# Changing a minibinder against an ArsR-type domain protein

The target is an HTH arsR-type domain-containing protein from Candidatus Woesearchaeota.

Target sequence: MEIEPLISGSKWSMIHLLSEKSRSPTELAEKTGTSIANISQQLRLLEVAGIVKKERCGSREKGKPHMLFSLNGDTAYIAAICSGFSEKKMIPADAHHQAVLRIWMLTSPEMHLSLERFYLEAEKILGVSSIAANPDSKKIMVIAKDKDSEKKVSEIKTDLEVTVAGEKQAGRMPAGYACIYSR

Starting minibinder: SKIDFLDLTQEPDGTAVVSIYTDDGDEKIIRQKLTSAAAVRAFLATLKEQAKAKGFTEKQAADVVAFVKAWLDPDNNDNSDDPLVRYVRELLAQ

Modelled complex:
Amino acid sequence: MEIEPLISGSKWSMIHLLSEKSRSPTELAEKTGTSIANISQQLRLLEVAGIVKKERCGSREKGKPHMLFSLNGDTAYIAAICSGFSEKKMIPADAHHQAVLRIWMLTSPEMHLSLERFYLEAEKILGVSSIAANPDSKKIMVIAKDKDSEKKVSEIKTDLEVTVAGEKQAGRMPAGYACIYSR
Amino acid sequence: SKIDFLDLTQEPDGTAVVSIYTDDGDEKIIRQKLTSAAAVRAFLATLKEQAKAKGFTEKQAADVVAFVKAWLDPDNNDNSDDPLVRYVRELLAQ
């Protein structure tokens, strides 16, 4: 089964919409500007490939069941194109690997190694609620739930500029920051 | 009522099942035993009228036909692993 056609064009738009929440085929057709026939075919392809799942559920409205689609687990498609190593694979993406993937998607590749090293230490600290990074300024923001966790984060050795705040002191995410981890 | 979802499945005996779900919670089913290339062509040729006989409008019936034709298209490589598609392609190749 070829994966690249499944994650391109309008199928990617549907995958993105489903990553936000469960949605009906009618809603997907409306949001992507295509017919219910086309959406039904695309959803069938994604379902056969194991990317989405469907559920016929009772509506809160009387006697009105709806077909709802959602992602069938968290997955990553990886294509490595390297000297001496070429592989394509769909793999499950647990919370740790999702954070690593989010780091790799940052536009500042020179930040990736330092941020991965920092993240590997920070994920060991149970009181860390979230980690966000600004790739332009090479800064990290960590939200921690207690003072012990704040201290442990501040002790992590890194060449990155790290701001640590408690949950009560946390404001809105500043402009330019992207979430890489959230608990 | 509006069509909410279209599905195409196969029963163990090879019968093709078109499921037409509507937003009022109803489901209309069109079943066709496919035993030959002629049966496949007849199914595709009559599908629109079968959908209209189930109470669908001309536009809705066209959507059903478009869905089934696209899924069973022998030149469509995206669905080549589907057992029903393989079965239909074998019939059409005879």

All structures and binding effects described here are computed, not measured.

## Y21P

The first mutant carries Y21P, and its predicted binding is stronger than that of the starting design. The binder's Tyr21, in the second strand, lies against Arg56 and Met67 of the target. Proline gives up both and rests on the target's His66 instead. Elsewhere in the binder, Asp4 gains a hydrogen bond to the backbone of Met67, and Leu6 settles against the target's Ile36. The small, rigid ring may let the neighboring binder loop fit more closely. Y21P is carried forward.

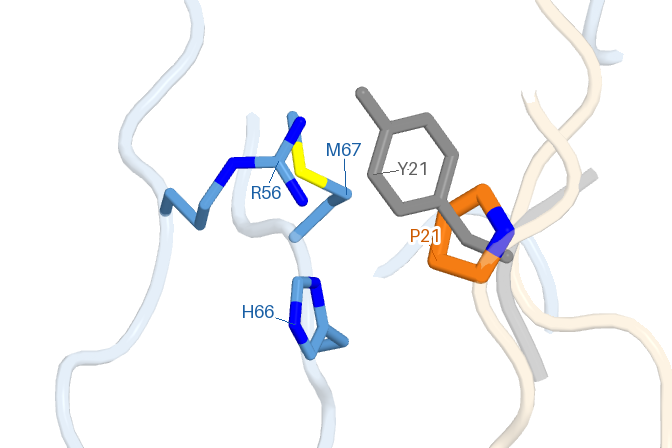
Y21P with target residues Arg56, His66 and Met67, showing the old side chain in gray, the new one in orange and the target's residues in blue. The close-ups each come from a single predicted structure, whose polar contacts are dashed; the text counts only contacts that most of the models share.

## E27M

With E27M, predicted binding is weaker than for the best design so far. Glu27, in the binder's third strand, forms a salt bridge with the target's Arg56. Methionine is similar in length but uncharged, and it only grazes that arginine. Losing the charge pair is the likely cost, and Glu27 stays.

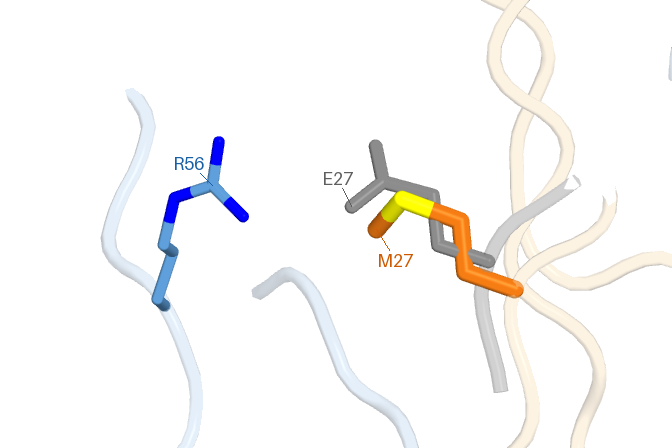
E27M beside the target's Arg56.

## D4N

Changing D4N weakens predicted binding. In the best design so far, the binder's loop residue Asp4 lies against the target's His66 and hydrogen-bonds to the backbone of His66 and Met67. Asparagine loses those bonds and merely brushes these residues, along with Pro25, Thr26 and Ile36. The binder's Leu8 gains a backbone hydrogen bond to the target's Arg44, which does not make up the difference. Since the two side chains are nearly the same shape, the result suggests that the charged carboxylate, a better hydrogen-bond acceptor than an amide, is what matters.

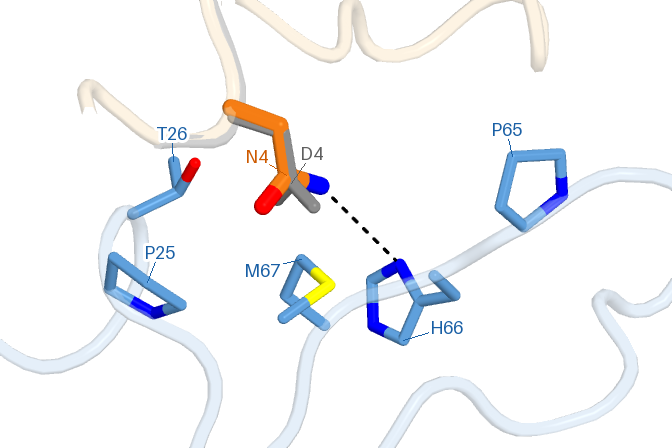
D4N with target residues Pro25, Thr26, Pro65, His66 and Met67.

## D4W

For D4W, predicted binding is far weaker. Tryptophan replaces the small carboxylate that bonds to the target's His66 and Met67 backbone with a bulky ring system that cannot accept those bonds. The mutant has no reliable modelled position on the target, so its new contacts cannot be described. Lost bonding and crowding could both contribute, and Asp4 is retained.

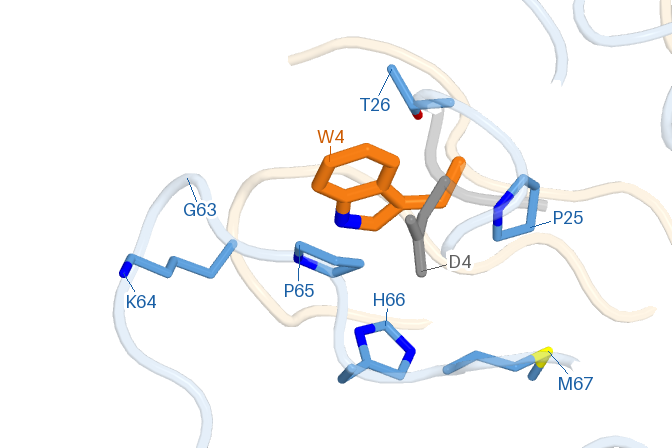
D4W with target residues Pro25, Thr26 and Gly63 through Met67.

## D78Y

The D78Y mutant has stronger predicted binding than the best design so far. Asp78, in a loop after the binder's second helix, sits against the target's Leu45, a nonpolar partner with little to offer a charge. Tyrosine reaches Met1, Pro5 and Leu6 at the target's N-terminus, and its ring probably suits this greasy patch much better. The binder also closes in on the target's Arg44, with Phe5 and Asp7 lying against it and the Leu8 backbone hydrogen-bonding to it. D78Y joins Y21P.

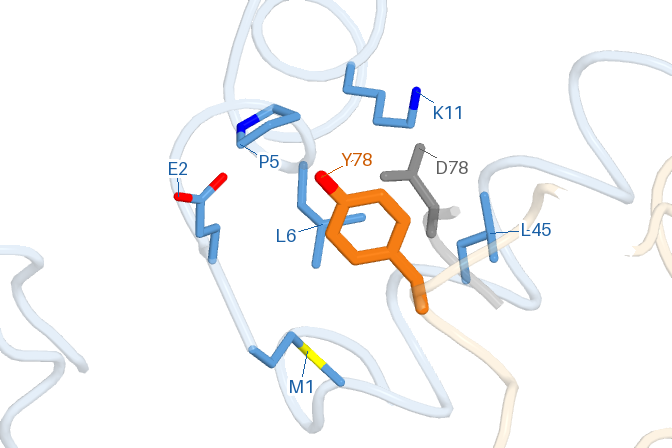
D78Y with target residues Met1, Glu2, Pro5, Leu6, Lys11 and Leu45.

## E27R

Predicted binding is far weaker with E27R. The change puts a positive charge where the binder's Glu27 pairs with the target's Arg56. No trustworthy arrangement of the complex emerges, so repulsion between the arginines is only an inference. It does fit the earlier E27M mutant, since removing the negative charge hurts and reversing it hurts more. Glu27 remains.

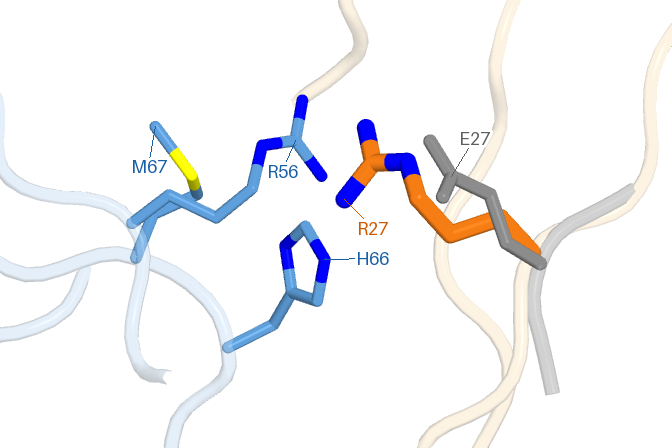
E27R laid onto the earlier design's pose, with target residues Arg56, His66 and Met67.

## F5M

F5M gives weaker predicted binding. The binder's loop residue Phe5 nestles among the target's Pro25, Ser40, Leu43, Arg44, Met67 and Phe69. Methionine keeps only Pro25, Met67 and Phe69, which suggests that a slim, flexible chain fills this largely hydrophobic pocket less well than a ring.

The effects spread along the binder. The backbones of Gly25 and Asp26 gain hydrogen bonds to the target's Arg60, but Glu27 loses its salt bridge and Asp7 its packing against Arg44. Asp4 also loses a hydrogen bond to the target's Thr26, its partner in the best design so far. Phe5 is kept.

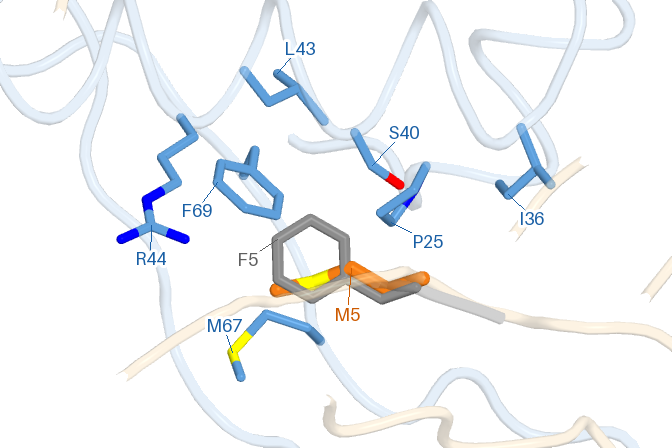
F5M with target residues Pro25, Ile36, Ser40, Leu43, Arg44, Met67 and Phe69.

## L6N

Introducing L6N makes predicted binding far weaker. The binder's Leu6, in the same loop, covers Ile36 and Ala37 on a target helix while its backbone hydrogen-bonds to Ser40. The asparagine mutant cannot be placed on the target with confidence. Asparagine could in principle keep the backbone bond, so the likelier problem is a polar amide facing nonpolar side chains. The leucine stays.

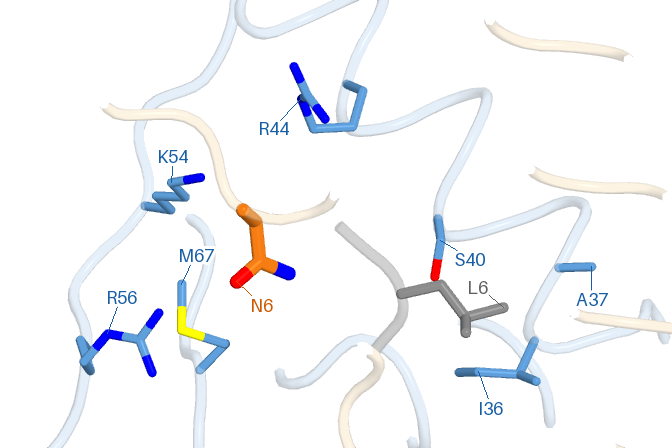
L6N laid onto the earlier design's pose, with target residues Ile36, Ala37, Ser40, Arg44, Lys54, Arg56 and Met67.

## N79I

The N79I mutant shows weaker predicted binding. Asn79, in the binder loop beside Tyr78, hardly reaches the target's Leu45, whereas isoleucine makes proper contact with it. Meanwhile, the binder's Phe5 and Asp7 no longer pack against the target's Arg44, and its Leu6 leaves Ile36. The new hydrophobic contact may come at the price of a shifted fit elsewhere, though the contacts alone do not establish this. The change is dropped.

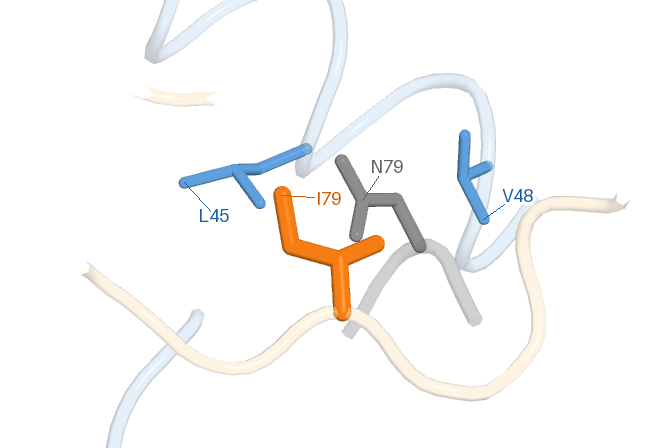
N79I with target residues Leu45 and Val48.

## D4R

With D4R, predicted binding becomes far weaker. The binder's Asp4 hydrogen-bonds to the target's Thr26, while arginine only skims Pro25, Thr26, Ile36, Lys64 and Pro65. The binder's Phe5, Asp7 and Phe67 all lose their packing against the target's Arg44. Together with D4N and D4W, this suggests that the site favors a short, negatively charged acceptor and tolerates large side chains especially poorly. Asp4 is again retained.

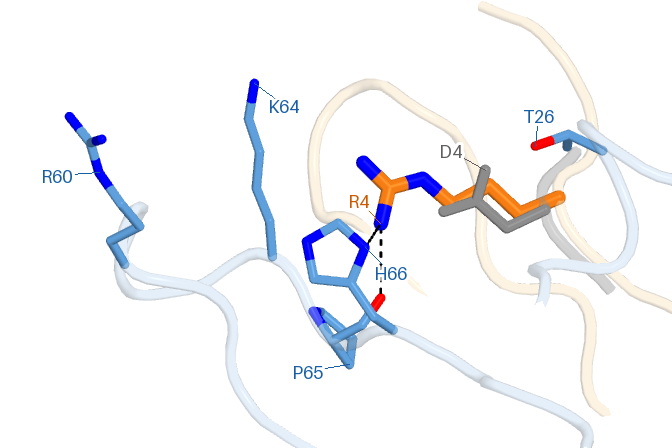
D4R with target residues Thr26, Arg60, Lys64, Pro65 and His66.

## L8W

L8W leaves predicted binding weaker than that of the best design so far. Leu8, in the binder's first strand, hydrogen-bonds to the target's Arg44 through its backbone. With tryptophan, that bond disappears and only a glancing contact remains. The binder's Phe5 and Asp7 also stop packing against Arg44, and its Leu6 slips off the target's Ile36. The large ring may displace the strand without finding a useful surface of its own, and it is not carried forward.

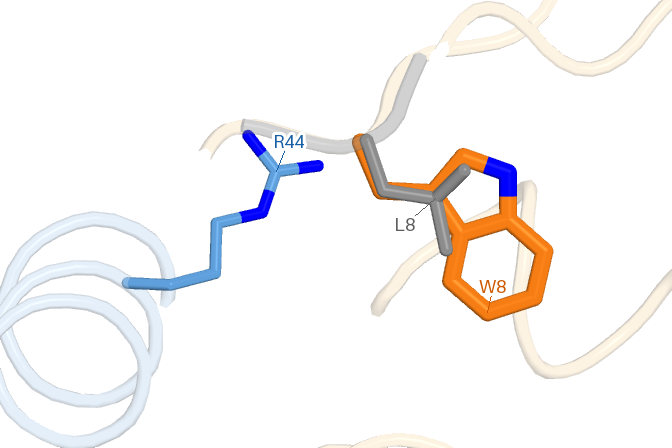
L8W beside the target's Arg44.

## F67Y

Predicted binding is stronger for F67Y. Phe67, on the binder's second helix, lies across the target's Ala37, Ser40, Gln41 and Arg44. Tyrosine preserves the packing on Ala37, Ser40 and Gln41 and hydrogen-bonds to Arg44, so its hydroxyl appears to suit the polar edge of this patch. The binder's Tyr78 also gains a hydrogen bond to the backbone of the target's Glu2 and a contact with Leu45.

The binder's Phe5 and Asp7 lose their packing against Arg44, and Glu27 loses its salt bridge with Arg56. Similar losses accompany several earlier mutants with weaker predicted binding, so they evidently do not settle an outcome on their own. F67Y is added to Y21P and D78Y.

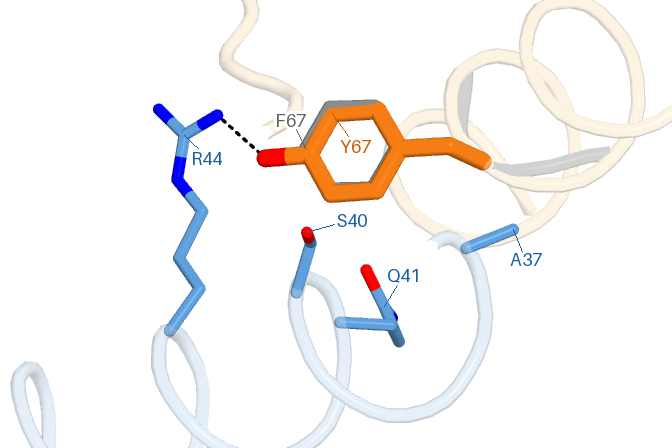
F67Y with target residues Ala37, Ser40, Gln41 and Arg44.

## Y78R

The change Y78R makes predicted binding far weaker. The binder's Tyr78 now rests on the target's Met1, Leu6 and Leu45 and bonds to the Glu2 backbone. Arginine keeps only Leu45 and brings its positive charge close to the target's Lys11.

Elsewhere, the binder's Tyr67 loses its bond to Arg44 and its Asp63 leaves the target's Ala37. The return of the Glu27 salt bridge and a contact between the binder's Trp71 and the target's Gln41 do not compensate. Tyrosine outperforms both aspartate and arginine here, which points to a preference for an uncharged ring, and Tyr78 stays.

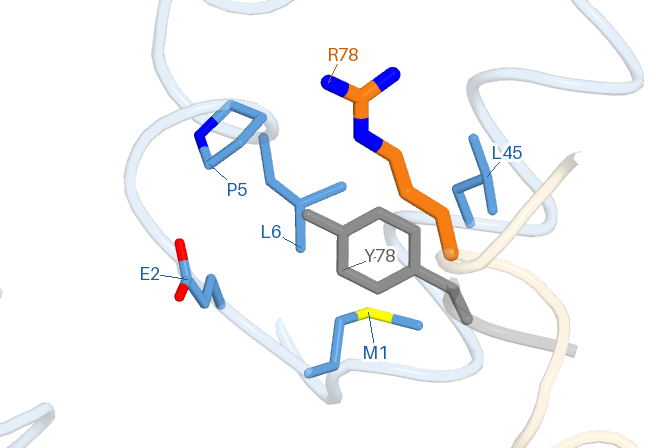
Y78R with target residues Met1, Glu2, Pro5, Leu6 and Leu45.

## D7W

D7W yields far weaker predicted binding. Asp7, in the binder's first strand, forms salt bridges with the target's Arg44 and Lys54. The tryptophan mutant has no dependable modelled placement. It probably suffers both from removing the counter-charge for these basic residues and from adding bulk between them. The aspartate is kept.

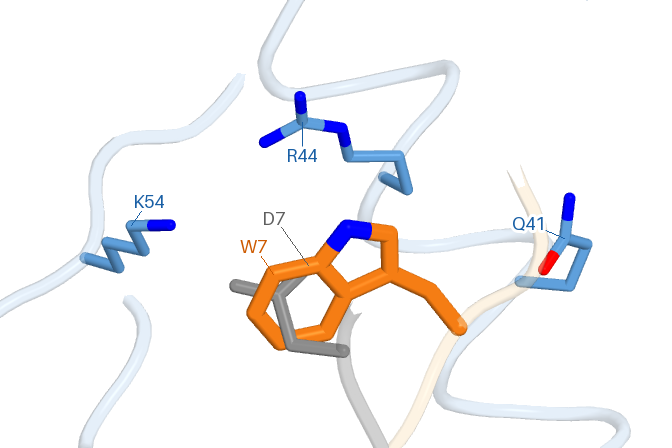
D7W with target residues Gln41, Arg44 and Lys54.

## G25S

With G25S, predicted binding is about the same. Gly25, in the binder's third strand, hydrogen-bonds through its backbone to the target's Arg60, and serine lies against that arginine instead. The binder's Thr22 gains a backbone hydrogen bond to the target's His66, and Glu27 pairs with Arg56 again. These exchanges seem to balance out, and the design keeps Gly25.

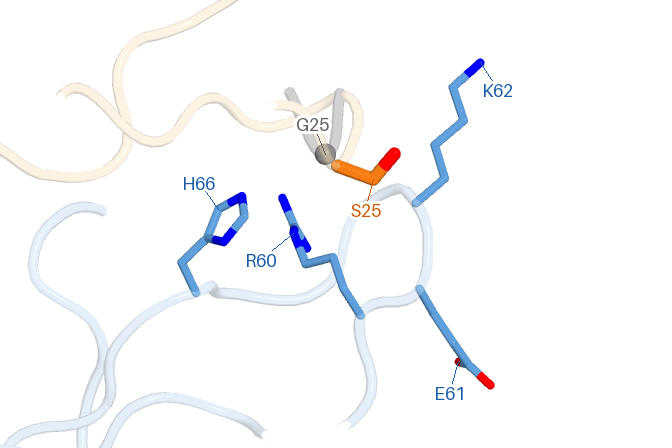
G25S with target residues Arg60, Glu61, Lys62 and His66.

## The best design overall

The best design is Y21P/D78Y/F67Y. Its predicted binding is far stronger than that of the starting minibinder, and its interface is modelled with confidence.

Final sequence: SKIDFLDLTQEPDGTAVVSIPTDDGDEKIIRQKLTSAAAVRAFLATLKEQAKAKGFTEKQAADVVAYVKAWLDPDNNYNSDDPLVRYVRELLAQ

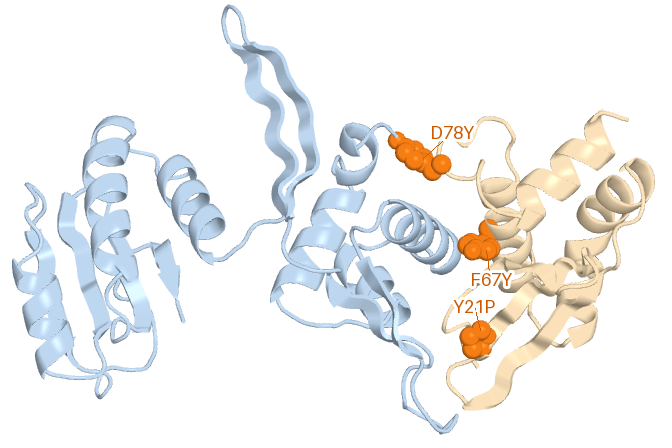
The whole final complex, with the target in pale blue, the binder in pale orange and the side chains changed by Y21P/D78Y/F67Y as orange spheres.

## What this target wants from a binder

The predictions favor a closely fitted segment from binder positions 4 to 8. It needs a short acid at 4 for the target's Thr26 or nearby backbone, and an aromatic ring at 5 for the pocket formed by Pro25, Ser40, Met67 and Phe69. Position 6 needs a nonpolar side chain over Ile36 and Ala37, and position 7 an acid for Arg44 and Lys54. Leucine at 8 preserves the backbone bond to Arg44.

Tyrosine is favored at 67 and 78, where it combines packing with a hydrogen bond, to the target's Arg44 and Glu2 backbone respectively. Proline is preferred to tyrosine at 21, and position 25 tolerates glycine or serine. Glutamate is the best residue tried at 27, although its salt bridge with the target's Arg56 comes and goes and is absent from the final model.

The predictions disfavor arginine at binder positions 4, 27 and 78, all near basic target residues, as well as tryptophan at 4, 7 and 8 and a polar amide at 6. Extra hydrophobic contact is not enough by itself, as isoleucine at 79 shows.